# Reading a Minibinder's Interface with Immunity Protein Imm1

The target was the immunity protein Imm1 from Actinomycetes, possibly a single domain of it. All structures and binding effects described here were predicted by computation, not measured in a laboratory.

Target sequence: MTATRALTADGTVHDSPDAEQLYDLLSELNLTFPFLVVERADGRDPEQHYIQVHLAEDGSCLVEHRDGGPDQHFRAVVGPPYAMKGHDEVAALVTSWARDDGEWRQRGQWQRVRV

Starting design: SLIDFLEEFVEVLEESGNEEAAEALREALEELEELERRGSRDAGEIIEALEDLIEVLREMAPEFARQGKRRLKALARRGLNFVLIRKARVLRAQ

The predicted pose of the binder on its target:
Amino acid sequence: MTATRALTADGTVHDSPDAEQLYDLLSELNLTFPFLVVERADGRDPEQHYIQVHLAEDGSCLVEHRDGGPDQHFRAVVGPPYAMKGHDEVAALVTSWARDDGEWRQRGQWQRVRV
Amino acid sequence: SLIDFLEEFVEVLEESGNEEAAEALREALEELEELERRGSRDAGEIIEALEDLIEVLREMAPEFARQGKRRLKALARRGLNFVLIRKARVLRAQ
Repeated sequence: MTATRALTADGTVHDSPDAEQLYDLLSELNLTFPFLVVERADGRDPEQHYIQVHLAEDGSCLVEHRDGGPDQHFRAVVGPPYAMKGHDEVAALVTSWARDDGEWRQRGQWQRVRV
Repeated sequence: SLIDFLEEFVEVLEESGNEEAAEALREALEELEELERRGSRDAGEIIEALEDLIEVLREMAPEFARQGKRRLKALARRGLNFVLIRKARVLRAQ
């Protein structure tokens, strides 16, 4: 299993959370603590290998991931507001990324962004 | 829309046997639906309706967490966030 570390906006750290823990952590996003960052902890540089979910002001989830460097930074809107399965979609995406199983690349409509 | 999401959540609550929660949410939602149907722009009325929704939704997540109903907890949290976002927009518009 690929080691990871999840960091909440309130500063709490969770080492290698499983799918159920990620589901719950993502359900806790709110206007006060609006993001969750999951980084690799398997020897890769965590500053260049992470995924972030941010609850946007319109209620959608903005997801960003970095895949090896600042020039490999990608963004997608996942979990549109008011969709009943939006949370399930975000949780599945983040879980796939944490497992490093490759499916997450096809789940999001990723756009490369300059950071 | 916010109303569409909450109506669908009422159905989910009914289908899962959570009749009291469904009824409470439906009653609070009717206030907001009535205001929108009338075209009300009274910020005070809208905020009151949103606060009634917040009160109902805020109680659901801890209860569903205690019951181990992970998806219902997540839906209640999302619903609460959507209502809080709407309330913040109404307040900023004043």

The 94-residue binder lay against the target mainly through helix 4. Its R70, R71, K73 and R77 formed salt bridges with acidic target residues, while N81, F82 and I85 met a largely loop-built surface further along. Binder helix 1 added L2, F5 and E8, which rested against the target's Y82 to M84 loop.

Each variant was compared with the reference, the best design up to that point, beginning with this one.

## 1. E to F at position 8

Binder E8 lay against target M84. The predicted verdict on phenylalanine was strongly destabilizing for binding. No reliable bound arrangement emerged. An aromatic ring often suits a methionine neighbour, but this one may have been too bulky.

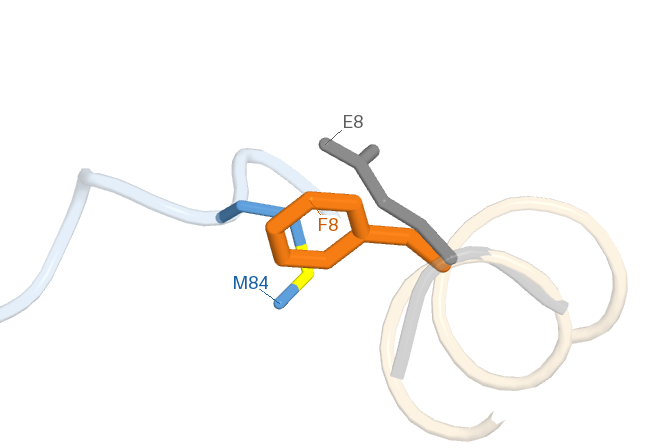
E to F at position 8 is overlaid on the earlier pose near target M84, with the old side chain gray, the new one orange and target residues blue. Dashes in these pictures mark polar contacts in a single prediction; the text counts only contacts that most of the models share.

## 2. F to Y at position 5, E to Y at position 8

Binder F5 contacted target Y82, A83 and M84, and E8 shared M84. The binder bearing both tyrosines was predicted to stick far worse than the reference. Its placement was uncertain. A ring at position 8 may again have been the trouble, although the added hydroxyl at position 5 could have contributed.

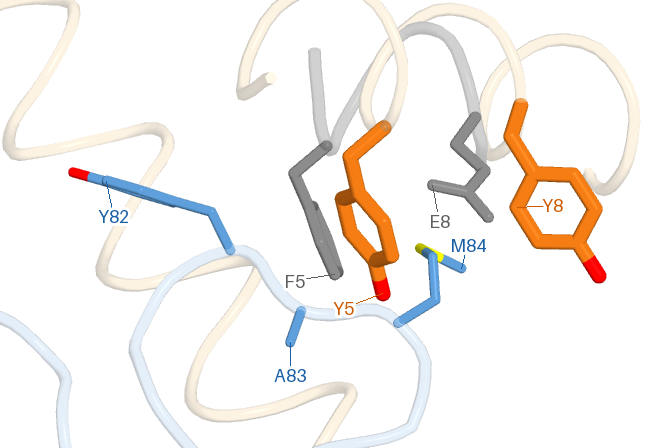
The tyrosines at positions 5 and 8 are overlaid on the earlier pose beside target Y82, A83 and M84.

## 3. F to L at position 5, A to Q at position 74

Binder F5 covered the target's Y82 loop, and A74 sat against target Y23 and H87. With these changes introduced, predicted affinity fell sharply. The complex could not be modelled with confidence. Leucine may have covered too little surface, or glutamine may have crowded the space around the alanine.

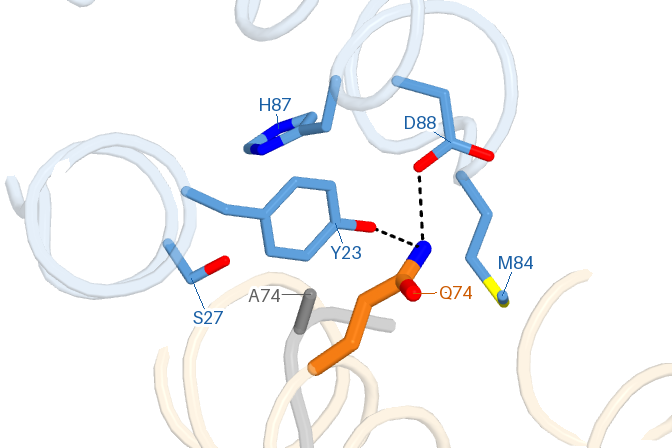
A to Q at position 74 is shown with target Y23, S27, M84, H87 and D88.

## 4. N to D at position 81

Binder N81 hydrogen-bonded to the backbone of target L29 and touched N30 and L55. Aspartate was judged highly destabilizing in the prediction. It gave no dependable binding mode. Aspartate matches asparagine in size but replaces a hydrogen-bond donor with a negative charge, which probably suited this backbone contact poorly.

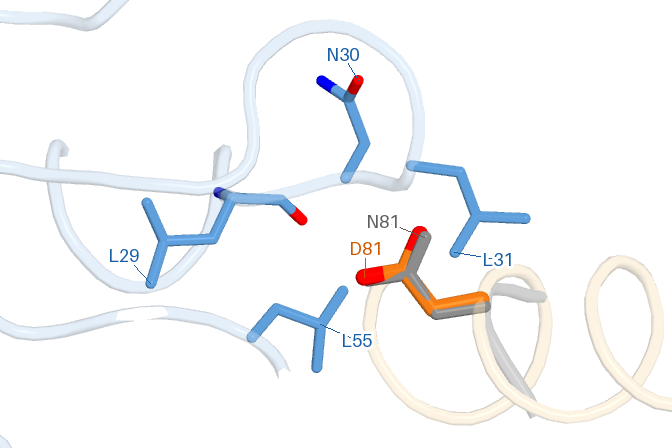
N to D at position 81 is overlaid on the earlier pose among target L29, N30, L31 and L55.

## 5. L to A at position 2, R to I at position 70

Binder L2 touched target Y82, while R70 lay against Y23 and formed salt bridges with E20 and D24. This variant was expected to hold the target much less well than the reference. Its position remained unresolved. Isoleucine cannot pair with acids, and alanine offers less nonpolar surface than leucine, so either loss could have mattered.

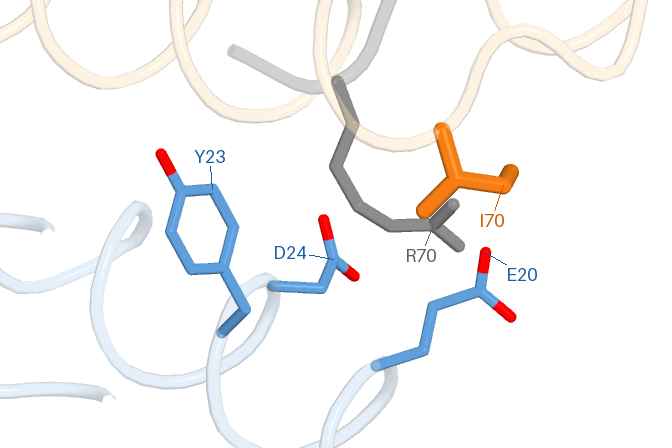
R to I at position 70 is shown with target E20, Y23 and D24.

## 6. S to E at position 1, R to Y at position 86

Binder S1 and R86 only grazed target Y82. With both replaced, computed affinity dropped steeply. No trustworthy pose was found, and such marginal original contacts do not explain the loss.

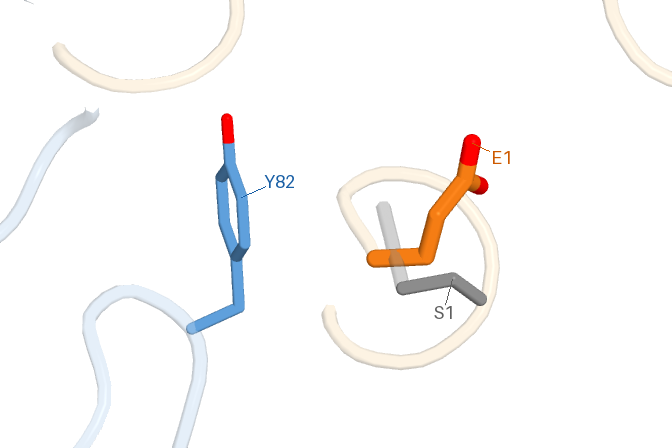
S to E at position 1 is shown near target Y82.

## 7. K to Y at position 73, F to Y at position 82

Binder K73 formed a salt bridge with target E28, and binder F82 rested against target G59, P81 and Y82. The predicted verdict was stabilizing for binding, and this variant became the reference.

Binder Y73 lay against target S27 and E28 and hydrogen-bonded to E28. Binder Y82 stayed against target G59 and Y82, left P81, and added a hydrogen bond to the backbone of target Y82. Elsewhere, binder R77 gained hydrogen bonds to the backbone of target S27 and E28, while binder R78 lost its bond to the target G79 backbone and met G86.

Tyrosine combines a broad ring with a hydrogen-bonding tip, which plausibly suited both sites. Neither change was tested alone, so neither can take the credit.

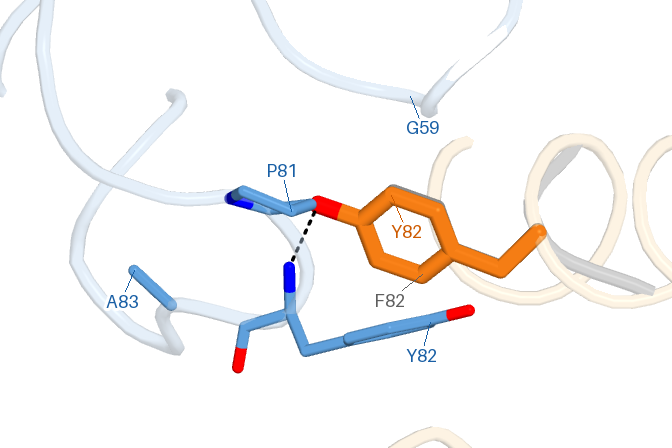
F to Y at binder position 82 is shown with target G59, P81, Y82 and A83.

## 8. N to Q at position 81

In the new reference, binder N81 still bonded to the target L29 backbone and touched L55. The binder bearing glutamine was predicted to stick far worse. Q81 contacted target N30 and L55, but the backbone bond was gone. Binder R77 also lost its bond to target S27, and R78 its contact with G86. The extra methylene probably put the amide out of register.

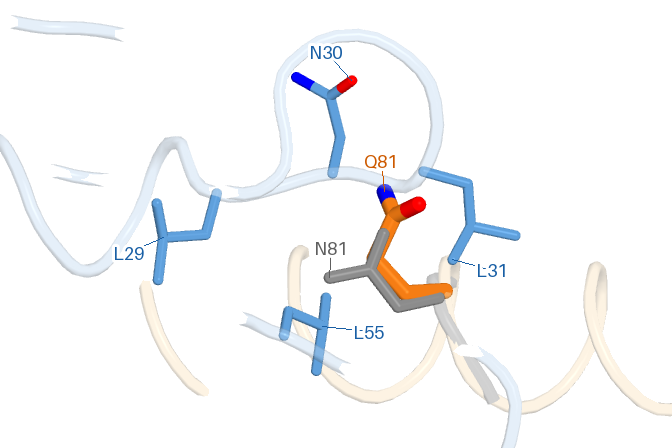
N to Q at position 81 is shown with target L29, N30, L31 and L55.

## 9. R to N at position 70, L to A at position 75

Binder R70 engaged target E20, Y23 and D24, and L75 leaned on target M84. With these changes introduced, modelled affinity fell substantially. The binder could not be placed reliably. As in variant 5, losing the salt bridges was a plausible cause, but again another change also removed a leucine contact.

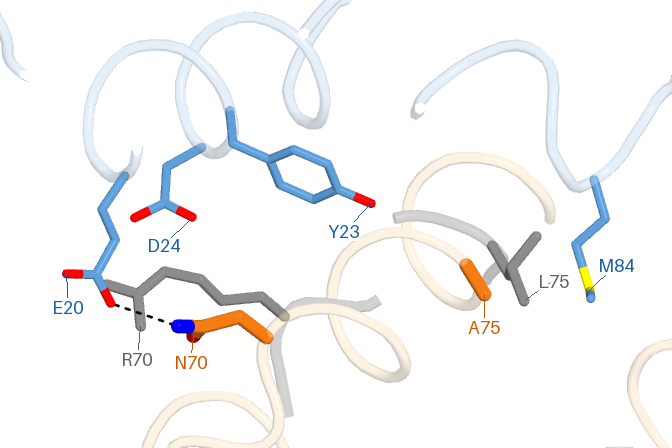
R to N at position 70 and L to A at position 75 are shown with target E20, Y23, D24 and M84.

## 10. L to S at position 2, R to K at position 78

Binder L2 met target Y82, and R78 lay against target G86 and H87. The pair was predicted to be severely destabilizing for binding. S2 still contacted target Y82, whereas K78 only brushed C61 and H87. Lysine kept the charge but perhaps could not replace arginine's flat guanidinium group. The smaller, polar serine may share the blame.

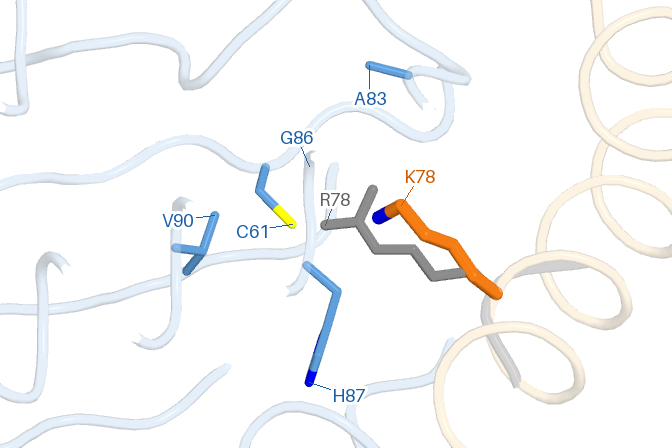
R to K at position 78 is shown with target C61, A83, G86, H87 and V90.

## 11. Y to S at position 73, A to L at position 74

Binder Y73 engaged target S27 and E28, and A74 sat against Y23 and H87. The binder carrying serine and leucine was expected to bind much more weakly than the reference. No convincing complex resulted. Together with variant 3, this suggested limited room at position 74, though removing the tyrosine ring could also account for it.

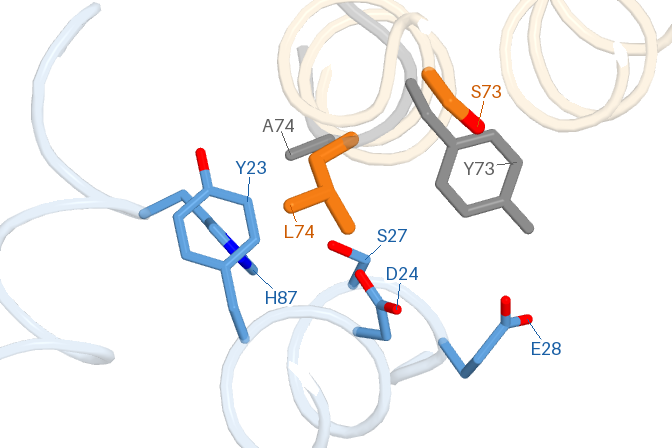
Y to S at position 73 and A to L at position 74 are overlaid on the earlier pose near target Y23, D24, S27, E28 and H87.

## 12. R to I at position 78

Binder R78 contacted target G86 and H87. With isoleucine introduced, predicted affinity fell sharply. The bound orientation was uncertain. This single change showed that the position mattered in its own right, and with the lysine variant it suggested a need for arginine's reach and shape.

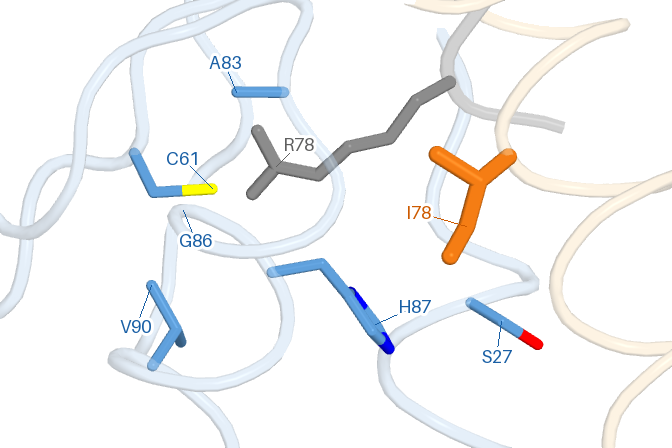
R to I at position 78 is shown with target S27, C61, A83, G86, H87 and V90.

## 13. R to Q at position 77

Binder R77 hydrogen-bonded to the backbone of target S27 and E28 and formed a salt bridge with E28. The predicted verdict was roughly neutral for binding, and the reference stayed. Q77 only skimmed those residues, while binder Y82 gained contact with target P81. The arginine's bonds apparently added little overall, perhaps because water competes well for such partners.

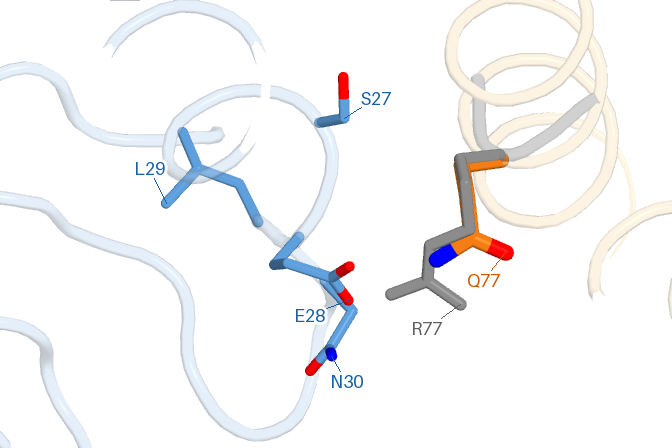
R to Q at position 77 is shown with target S27, E28, L29 and N30.

## 14. N to G at position 81

Binder N81 supplied the hydrogen bond to the target L29 backbone and the contact with L55. The glycine variant was predicted to stick far worse than the reference. It had no well-defined pose. Glycine offers no side chain and tends to loosen helices. All the replacements here pointed to a need for an amide at asparagine's length.

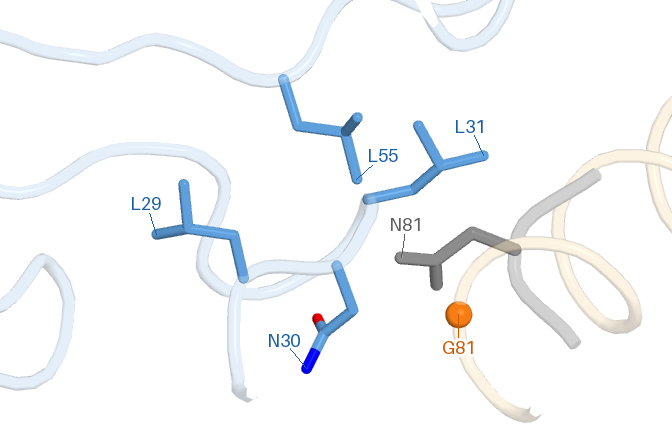
N to G at position 81 is shown with target L29, N30, L31 and L55.

## 15. R to N at position 77

Binder R77 still engaged target S27 and E28. With asparagine introduced, computed affinity held about steady, so the reference was kept. N77 touched target S27 and bonded to its backbone, while binder Y73 lost contact with S27. As with glutamine, the salt bridge appeared dispensable.

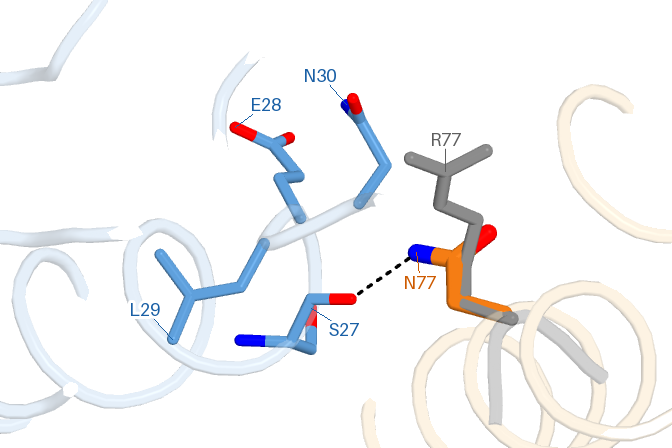
R to N at position 77 is shown with target S27, E28, L29 and N30.

## 16. R to E at position 89

Binder R89 had originally bonded to the target E57 backbone, but in the reference it only brushed E57 and D58. Glutamate was predicted to be stabilizing for binding, and this variant became the reference. E89 made no consistent contact with the target. The contacts do not explain the gain, especially since an acid would ordinarily be repelled by those residues.

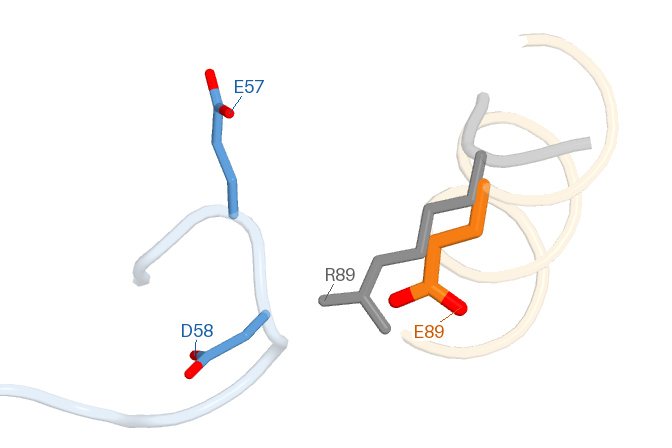
R to E at position 89 is shown with target E57 and D58.

## What the target wants from a binder

The best design came from variant 16 and carried K to Y at position 73, F to Y at position 82 and R to E at position 89. It was predicted to bind far better than the starting design, with a confidently modelled interface.

Final design: SLIDFLEEFVEVLEESGNEEAAEALREALEELEELERRGSRDAGEIIEALEDLIEVLREMAPEFARQGKRRLYALARRGLNYVLIRKAEVLRAQ

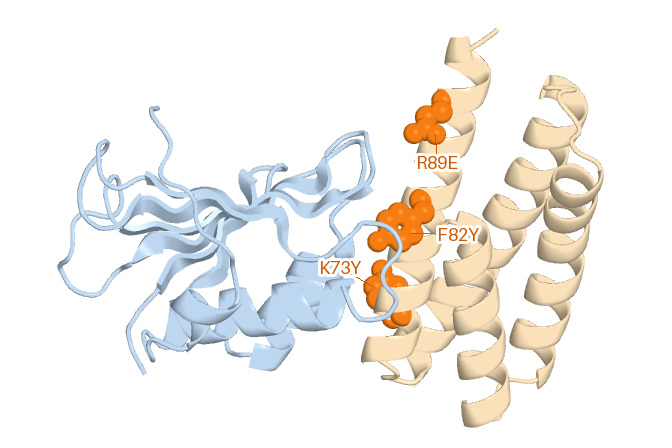
The final complex shows the target in pale blue and the binder in pale orange, with side chains that differ from the start as orange spheres.

The predictions favored an interface carried by binder helix 4. The clearest preferences were asparagine at position 81, bonding to the target L29 backbone, and arginine at position 78, against target G86 and H87. Tyrosines at positions 73 and 82 were favored as a pair, each offering a ring and a hydrogen bond. Position 77 tolerated neutral amides, and position 89 favored glutamate over arginine for unclear reasons.

Paired changes argued more tentatively for keeping binder R70 beside target E20 and D24, a small residue at position 74, and nonpolar L2, F5 and L75 against the target's Y82 to M84 loop. Binder R71 and I85 also kept their contacts but were never varied.

The predictions disfavored aromatic rings at binder position 8, isoleucine at position 78, and even close relatives of asparagine at position 81, where both length and hydrogen-bonding chemistry appeared to matter.